# Substitutions in a nanobody against an ArnR1-like winged helix-turn-helix protein

A loop methionine stood out in the modelled binding site, offering a nonpolar surface among charged side chains. It belonged to the target, an archaeal ArnR1-like winged helix-turn-helix domain-containing protein. The binder was a 119-residue nanobody (VHH). All structures and binding effects were predicted by computation, and none was measured.

Target sequence: MELLKAIGFIKRGKNRKEIFMNLDKPMMPSELVMKIYKSNSNTYFNLVSRALSELKDKKLVEVVNPEERTGRIYRRTKEGEKVAKELK

Starting nanobody: EVQLVESGGGLVQPGRSLTLSCAASGFTHPILLAGWYRQAPGKQRELVAAIVDDYTVYADSVKGRFTISRDNAKNSIYLQMNSLRPEDTALYYCARLVLLSPTTGRYYWGQGTQVTVSS

Computed backbone of the complex, before any changes:
């Protein structure tokens, strides 16, 4: 995915930029929910999980342990880190 | 050749603490994840805590009570389990996810150590 298209994709999604930028180290979705929203709610979990799935489809984030259905750990890809640097 | 040996499980009362240990030998590939999983009867195996890229990751149910640590000199990881609850009862597995190629990872598992939290 081209760098400018990736930046646009992240900026156009509701909450997408905040979720992407806060994934600055490997995290489970629940950890990211607590980091951003300070609250355990299904609404925030679904919001974060959806954003992570969209970012994964664009290869901006990846799952470290993809064989696990639960307890998946997300991190930015190499391409995602380049995009995050540009968005700082 | 590759070995993971867990120890430290046992029967304890609620509110008490245990430390699990896992010694590793024979690994020659880069390690993507070093961690602890658990499986309770009738449930799926779940991640408890892991070290990935020198960062710690915790399941929500254990955060604040459990601490994972690493001793690279001994090729060992540990799980300090405080404020134990009956729902922590499970067979605890040490795991390593290693990178065999740029695109291929493999899990290695210990045989497990039982933790039982009961009055």
């Amino acid at each position: 995915m081209e760098l400018l298209k990736a930046i646009g994709f992240i900026k156009r999604g509701k909450n997408r930029k905040e979720i992407f930028m806060n994934l600055d180290k490997p995290m489970m979705p629940s950890e990211l929910v607590m980091k951003i929203y300070k609250s355990n709610s299904n609404t925030y979990f679904n919001l974060v999980s959806r954003a992570l799935s969209e970012l994964k489809d664009k290869k901006l984030v990846e799952v470290v342990n993809p064989e696990e259905r639960t307890g998946r750990i997300y991190r930015r890809t190499k391409e995602g880190e380049k995009v995050a640097k540009e968005l700082k | 050749e590759v070995q993971l040996v867990e120890s430290g499980g046992g029967l304890v009362q609620p509110g008490r603490s245990l430390t699990l240990s896992c010694a590793a030998s024979g690994f020659t590939h880069p390690i993507l994840l070093a961690g602890w999983y658990r499986q309770a009867p009738g449930k799926q195996r779940e991640l408890v805590a892991a070290i990935v890229d020198d960062y710690t990751v915790y399941a929500d149910s254990v955060k604040g009570r459990f601490t994972i640590s690493r001793d690279n000199a001994k090729n060992s990881i540990y799980l300090q389990m405080n404020s134990l609850r009956p729902e922590d009862t499970a067979l605890y597995y040490c795991a390593r996810l290693v990178l065999l190629s740029p695109t291929t990872g493999r899990y290695y598992w210990g045989q497990g150590t039982q933790v039982t939290v009961s009055s």

Residues were numbered sequentially along each chain, not by an antibody scheme. Every substitution was in the binder, and each mutant was compared with its parent, the best design up to that point.

## 1. V57A+Y107W

In CDR2, V57 rested against target P26, M28 and I73, while Y107 in CDR3 grazed target N65 and E68. The mutant ranked below the parent in predicted binding and was discarded. It could not be placed reliably on the target. Alanine may have left the nonpolar patch underfilled, although the tryptophan could also have contributed.

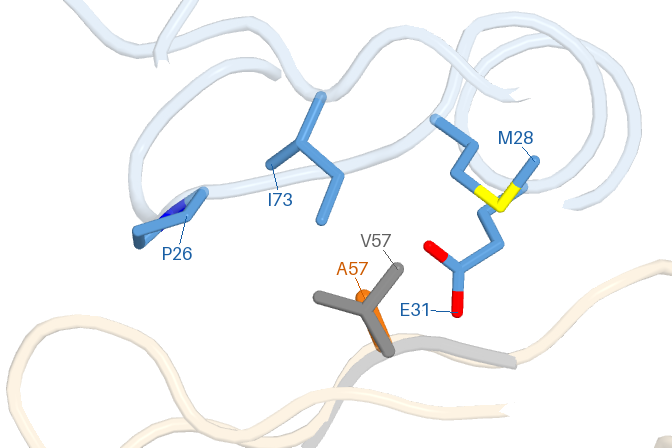
V57A beside target P26, M28, E31 and I73, with the old side chain gray, the new one orange and target residues blue. In every panel, a dashed line is a polar contact in that particular model; the discussion ignores those that don't recur across predictions.

## 2. Y55M+V57E

Y55 in CDR2 lay against target K25 and P26, next to the patch covered by binder V57. The model suggested that these substitutions greatly hindered recognition, and the parent was kept. No dependable binding mode emerged. Burying a carboxylate against nonpolar side chains is costly, and losing the aromatic ring may have added to the penalty.

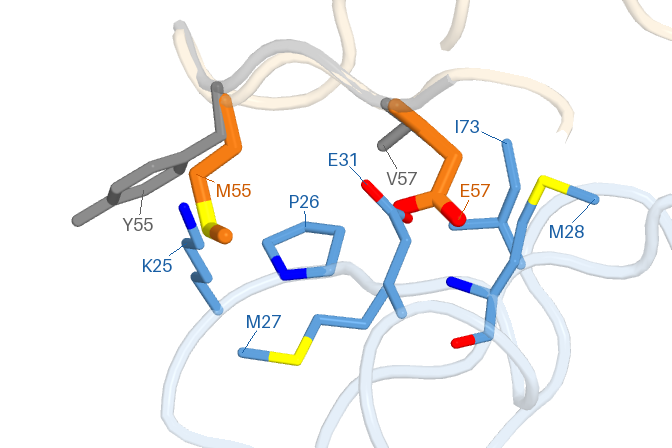
Y55M+V57E laid onto the parent's pose, with target K25, P26, M28 and I73.

## 3. A59W+Y107T

A59 in CDR2 only just reached target M28, and binder Y107 lightly touched target N65 and E68. Once these substitutions were introduced, the nanobody became a tighter predicted binder and the new parent. W59 settled against target M28 and G71, while T107 brushed target E67. Binder V52 gained contact with target I73, and binder Y58 lost its backbone hydrogen bond to target E31. The broad indole ring may have improved packing, but neither substitution was tested alone.

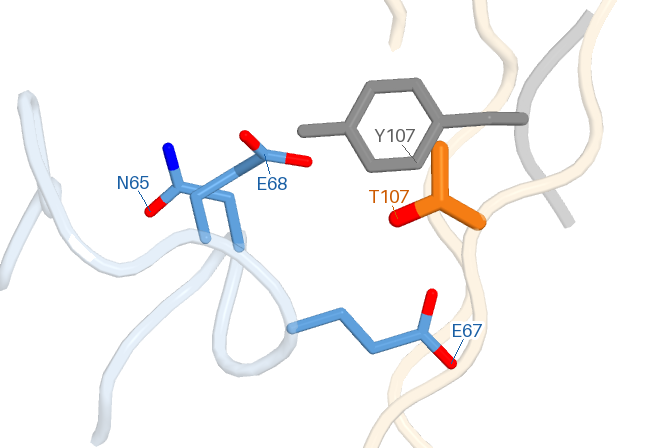
Y107T with target N65, E67 and E68.

## 4. Y58W+T104W

Y58 in CDR2 skimmed target M28, and T104 in CDR3 had no persistent target contact. The pair was predicted to be highly detrimental to binding and was dropped. The complex was too uncertain to assign new contacts, and the sparse original ones did not explain the loss.

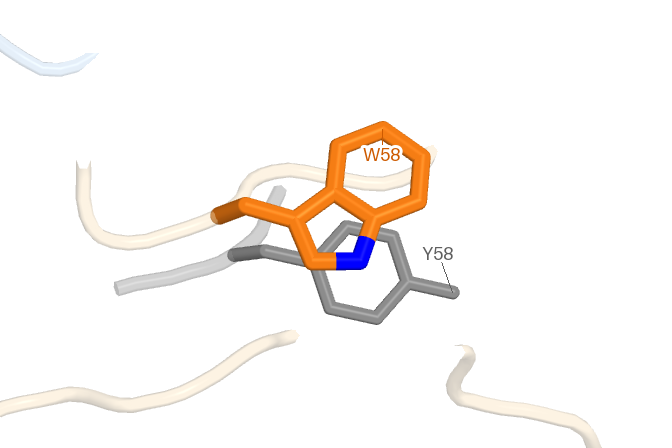
Y58W, with no target residue near enough to be drawn.

## 5. A34M+L99R

A34 in CDR1 did not engage the target, while L99 in CDR3 made marginal contact with target R75. This mutant performed better than the parent in the predictions and replaced it. M34 also made no steady contact, and R99 placed a positive charge near target R75. Like charges normally repel, so these contacts did not account for the gain. Elsewhere, binder D53 gained packing against target P26, and binder V52 lost contact with target I73.

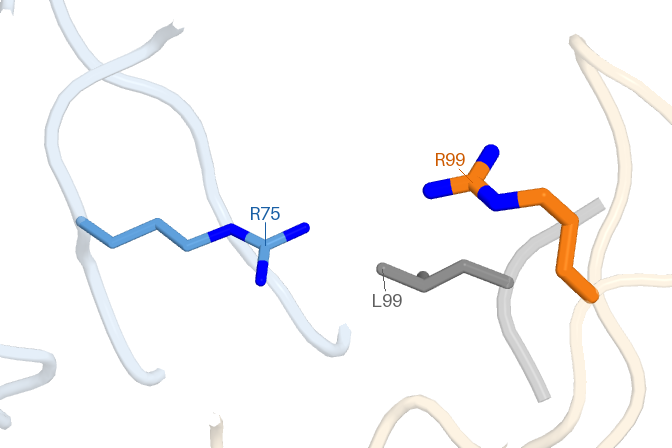
L99R near target R75, with the old binder laid onto the new pose.

## 6. Y55I+R99E

Binder Y55 covered target K25 and P26, and binder R99 sat near target R75. As a variant of the parent, this mutant was a weaker predicted binder and was not retained. I55 touched the same residues as the tyrosine, while E99 formed no stable contact despite being opposite in charge to target R75. A branched side chain may have fitted the proline less well than a flat ring, though the charge reversal could also have mattered.

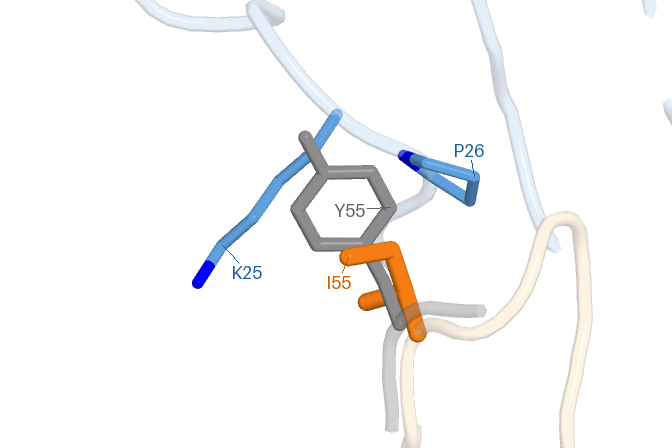
Y55I with target K25 and P26.

## 7. V52T+T56K

Within CDR2, V52 nestled against target P26 and V64, whereas T56 had no regular partner. Predicted binding was far worse than for the parent, which was kept. No credible arrangement of the complex was obtained. Threonine resembles valine in shape but would bring a hydroxyl into a nonpolar contact, a plausible cost that could not be separated from that of the added lysine.

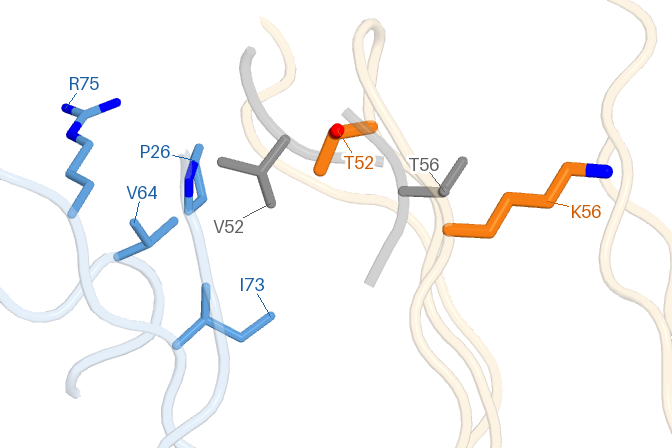
V52T+T56K with target P26, V64, I73 and R75.

## 8. Y58R+L97H

Binder Y58 grazed target M28 and E31, and L97 in CDR3 packed against target V64 and N65. Modelling indicated that the pair severely hindered recognition, and it was rejected. R58 only brushed target M28, and H97 made glancing contacts with target V64, P66 and E67. The salt bridge from binder K63 to target E31 disappeared. Looser packing and this loss probably outweighed the gains elsewhere, which included a salt bridge from binder R99 to target E62.

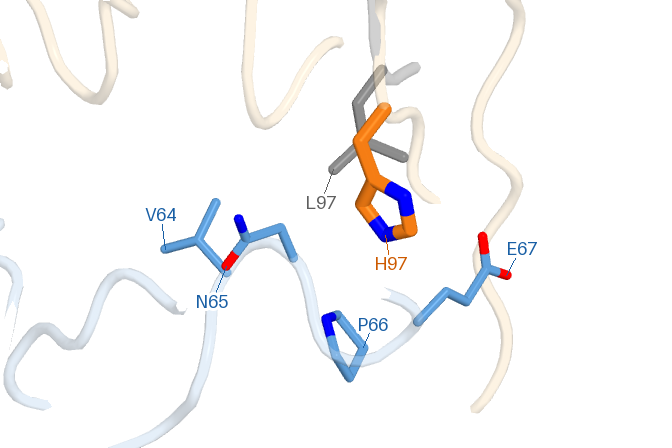
L97H with target V64, N65, P66 and E67.

## 9. W59A+V98E

Binder W59 lay against target M28 and G71, while V98 in CDR3 had no lasting contact. With these substitutions, predicted binding became neither appreciably tighter nor weaker, and the parent stayed. A59 scarcely reached target M28, and E98 found no partner. However, binder L33 gained packing against target V64, binder Y37 a hydrogen bond to target N65, and binder R45 a backbone hydrogen bond to target T70. These may have compensated for the missing ring, which appeared dispensable in this setting.

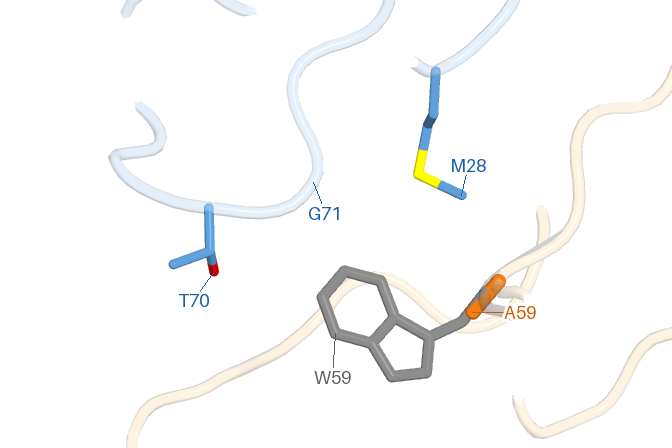
W59A with target M28, T70 and G71.

## 10. W59L+L97Q

In the parent, W59 contacted target M28 and G71, and L97 contacted target V64 and N65. The substitutions were predicted to be detrimental to binding and were not carried forward. L59 made little contact with target M28, and Q97 hydrogen-bonded to the backbone of target V64. Binder L33 and Y37 gained the same contacts as in mutant 9. Because that mutant had tolerated losing the tryptophan, reduced nonpolar packing at position 97 was the likelier cause.

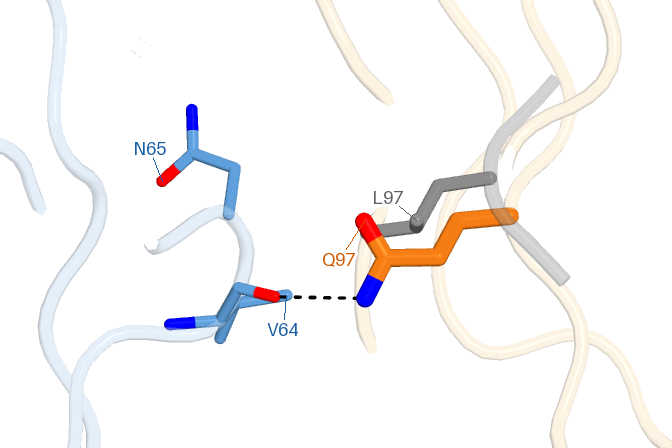
L97Q with target V64 and N65.

## 11. D54G+G105R

Neither D54 in CDR2 nor G105 in CDR3 touched the target consistently. The mutant outperformed the parent in computed binding and took its place. G54 made no steady contact, but R105 formed a salt bridge with target E62 and hydrogen bonds to the backbone of target V63 and V64. These guanidinium interactions probably outweighed repulsion from nearby target R75, although the glycine may also have helped by relaxing CDR2.

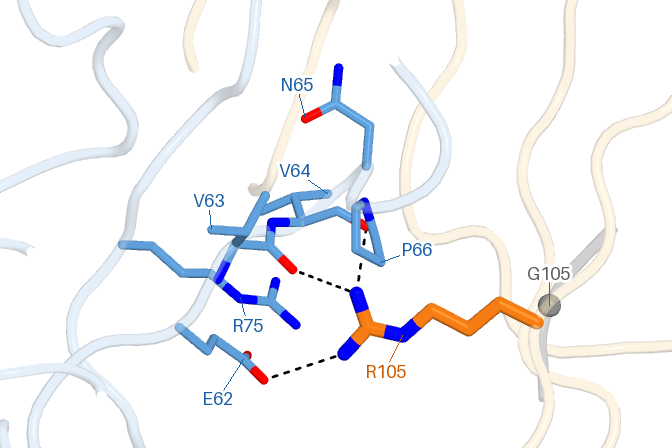
G105R with target E62, V63, V64 and R75.

## 12. D53G+R105M

D53 in CDR2 touched target P26 and formed a salt bridge with target R75, while binder R105 engaged target E62, V63 and V64. This variant was expected to bind more weakly than the parent and was set aside. G53 had no stable contact, and M105 lay against target P66 instead. Binder L97 also lost its packing against target V64. The new nonpolar contact apparently could not replace the lost salt bridges and hydrogen bonds.

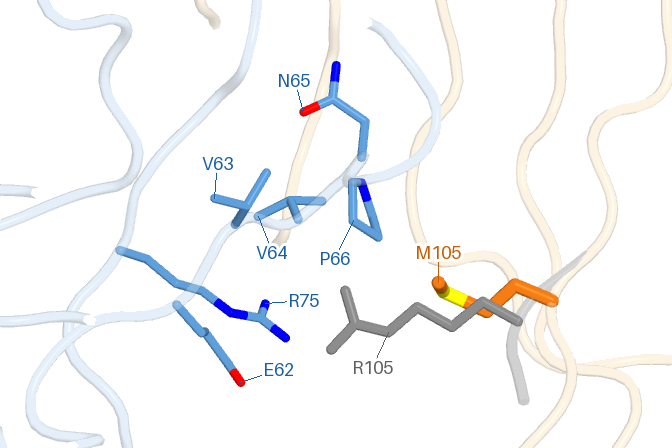
R105M with target E62, V63, V64, P66 and R75.

## 13. Y55K+R105S

Binder Y55 rested on target K25 and P26, and binder R105 reached target E62 and the adjoining backbone. The predicted comparison favored the parent, which was retained. K55 kept the tyrosine's partners, but S105 no longer engaged the target. New hydrogen bonds linked binder T56 to target K25, through the backbone, and binder D60 to target N40. Serine was probably too short to stand in for arginine, and a lysine beside target K25 may have added repulsion.

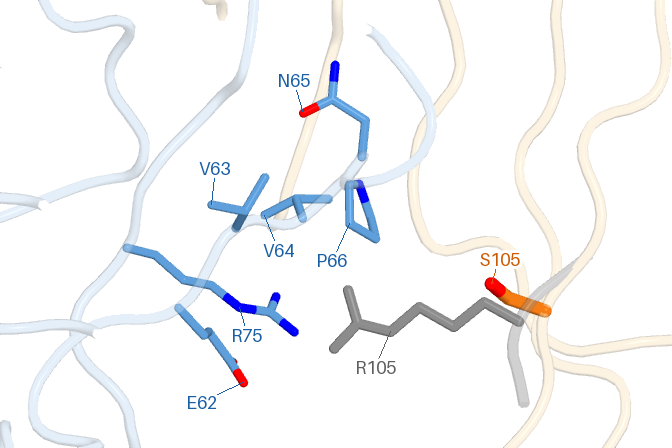
R105S with target E62, V63, V64 and R75.

## 14. D53S+Y58S

Binder D53 paired with target R75 and touched target P26, while binder Y58 skimmed target M28 and E31. The model suggested that the serines hindered recognition, and neither was kept. S53 hydrogen-bonded to target R75, and S58 made a backbone hydrogen bond to target E31. A neutral hydrogen bond was probably a poor exchange for the salt bridge, and the tyrosine may have supported the shape of CDR2.

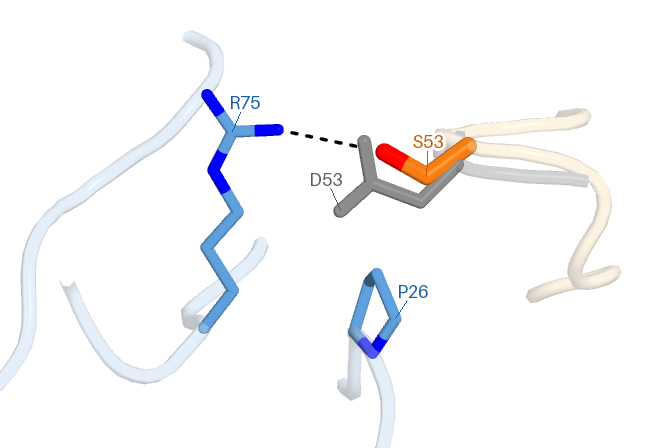
D53S with target P26 and R75.

## 15. L33Y+L97Y

L33 in CDR1 leaned on target N65, and binder L97 on target V64 and N65. Once both tyrosines were introduced, the nanobody became a weaker predicted binder, so the leucines stayed. Y33 contacted target V64 and N65, while Y97 shifted to target P66. Binder T107 gained a hydrogen bond to target E67, but binder R105 lost its bonds to the target backbone. The larger rings may have crowded this part of the interface.

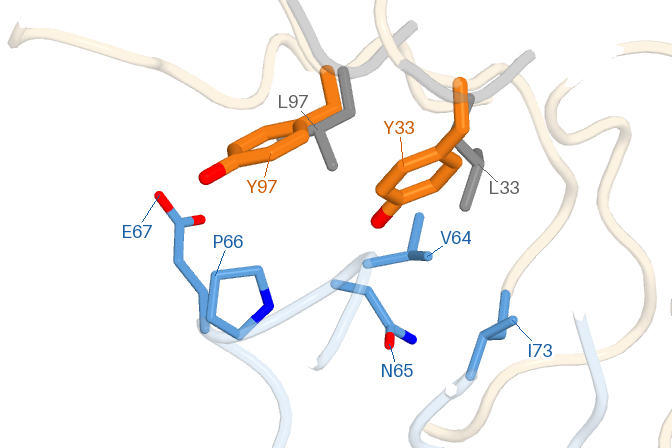
L33Y+L97Y with target V64, N65, P66 and E67.

## 16. Y55Q+V57H

Binder Y55 covered target K25 and P26, and binder V57 sat against target M28 and I73. Relative to the parent, the pair was predicted to impair binding and was discarded. Q55 retained only target K25, while H57 contacted target P26, E31 and I73 and hydrogen-bonded to that glutamate. Binder L47 lost target I73, binder W59 lost target M28, and binder K63 lost its salt bridge to target E31. The polar replacements probably disrupted more than the new bond restored.

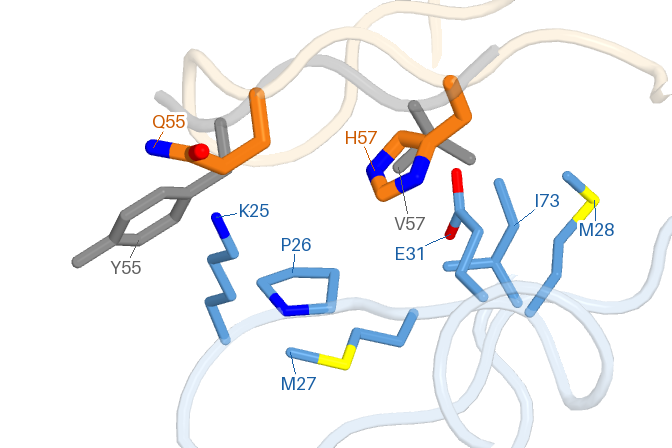
Y55Q+V57H with target K25, P26, M28, E31 and I73.

## The final design and the target's preferences

Mutant 11 was the best design overall, differing from the start by A34M+D54G+A59W+L99R+G105R+Y107T. It ranked far above the start in predicted binding, and its interface was modelled with moderate confidence.

Final nanobody: EVQLVESGGGLVQPGRSLTLSCAASGFTHPILLMGWYRQAPGKQRELVAAIVDGYTVYWDSVKGRFTISRDNAKNSIYLQMNSLRPEDTALYYCARLVRLSPTTRRTYWGQGTQVTVSS

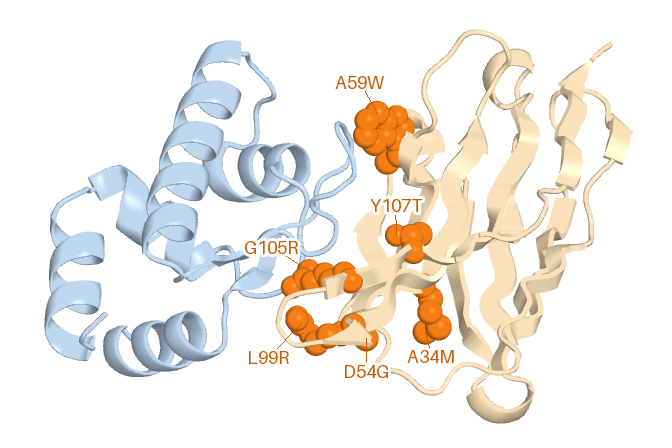
The final complex, with the target pale blue, the binder pale orange and side chains that differ from the start shown as orange spheres.

The predictions favored a nonpolar core in the interface: compact valines at binder positions 52 and 57 against target P26, M28, V64 and I73, an aromatic ring at binder 55 over target K25 and P26, and leucine at binder 97 against target V64 and N65. Binder W59 extended this surface but did not appear essential.

Around the core, they favored complementary charges, with binder D53 facing target R75 and binder R105 reaching target E62 and the neighboring backbone. The framework contributed too, though these positions were never varied: Y37 and R45 met target E68, L47 met target I73, D60 met target S30, and K63 met target E31.

The predictions disfavored mutants with polar residues in the core, a smaller side chain at binder 57, bulky rings at binder 33 and 97, or neutral residues at binder 53 or 105. Every mutant that replaced binder Y58 also ranked lower, despite that residue's slight contacts. Because substitutions always came in pairs, each of these single-position preferences remained an inference.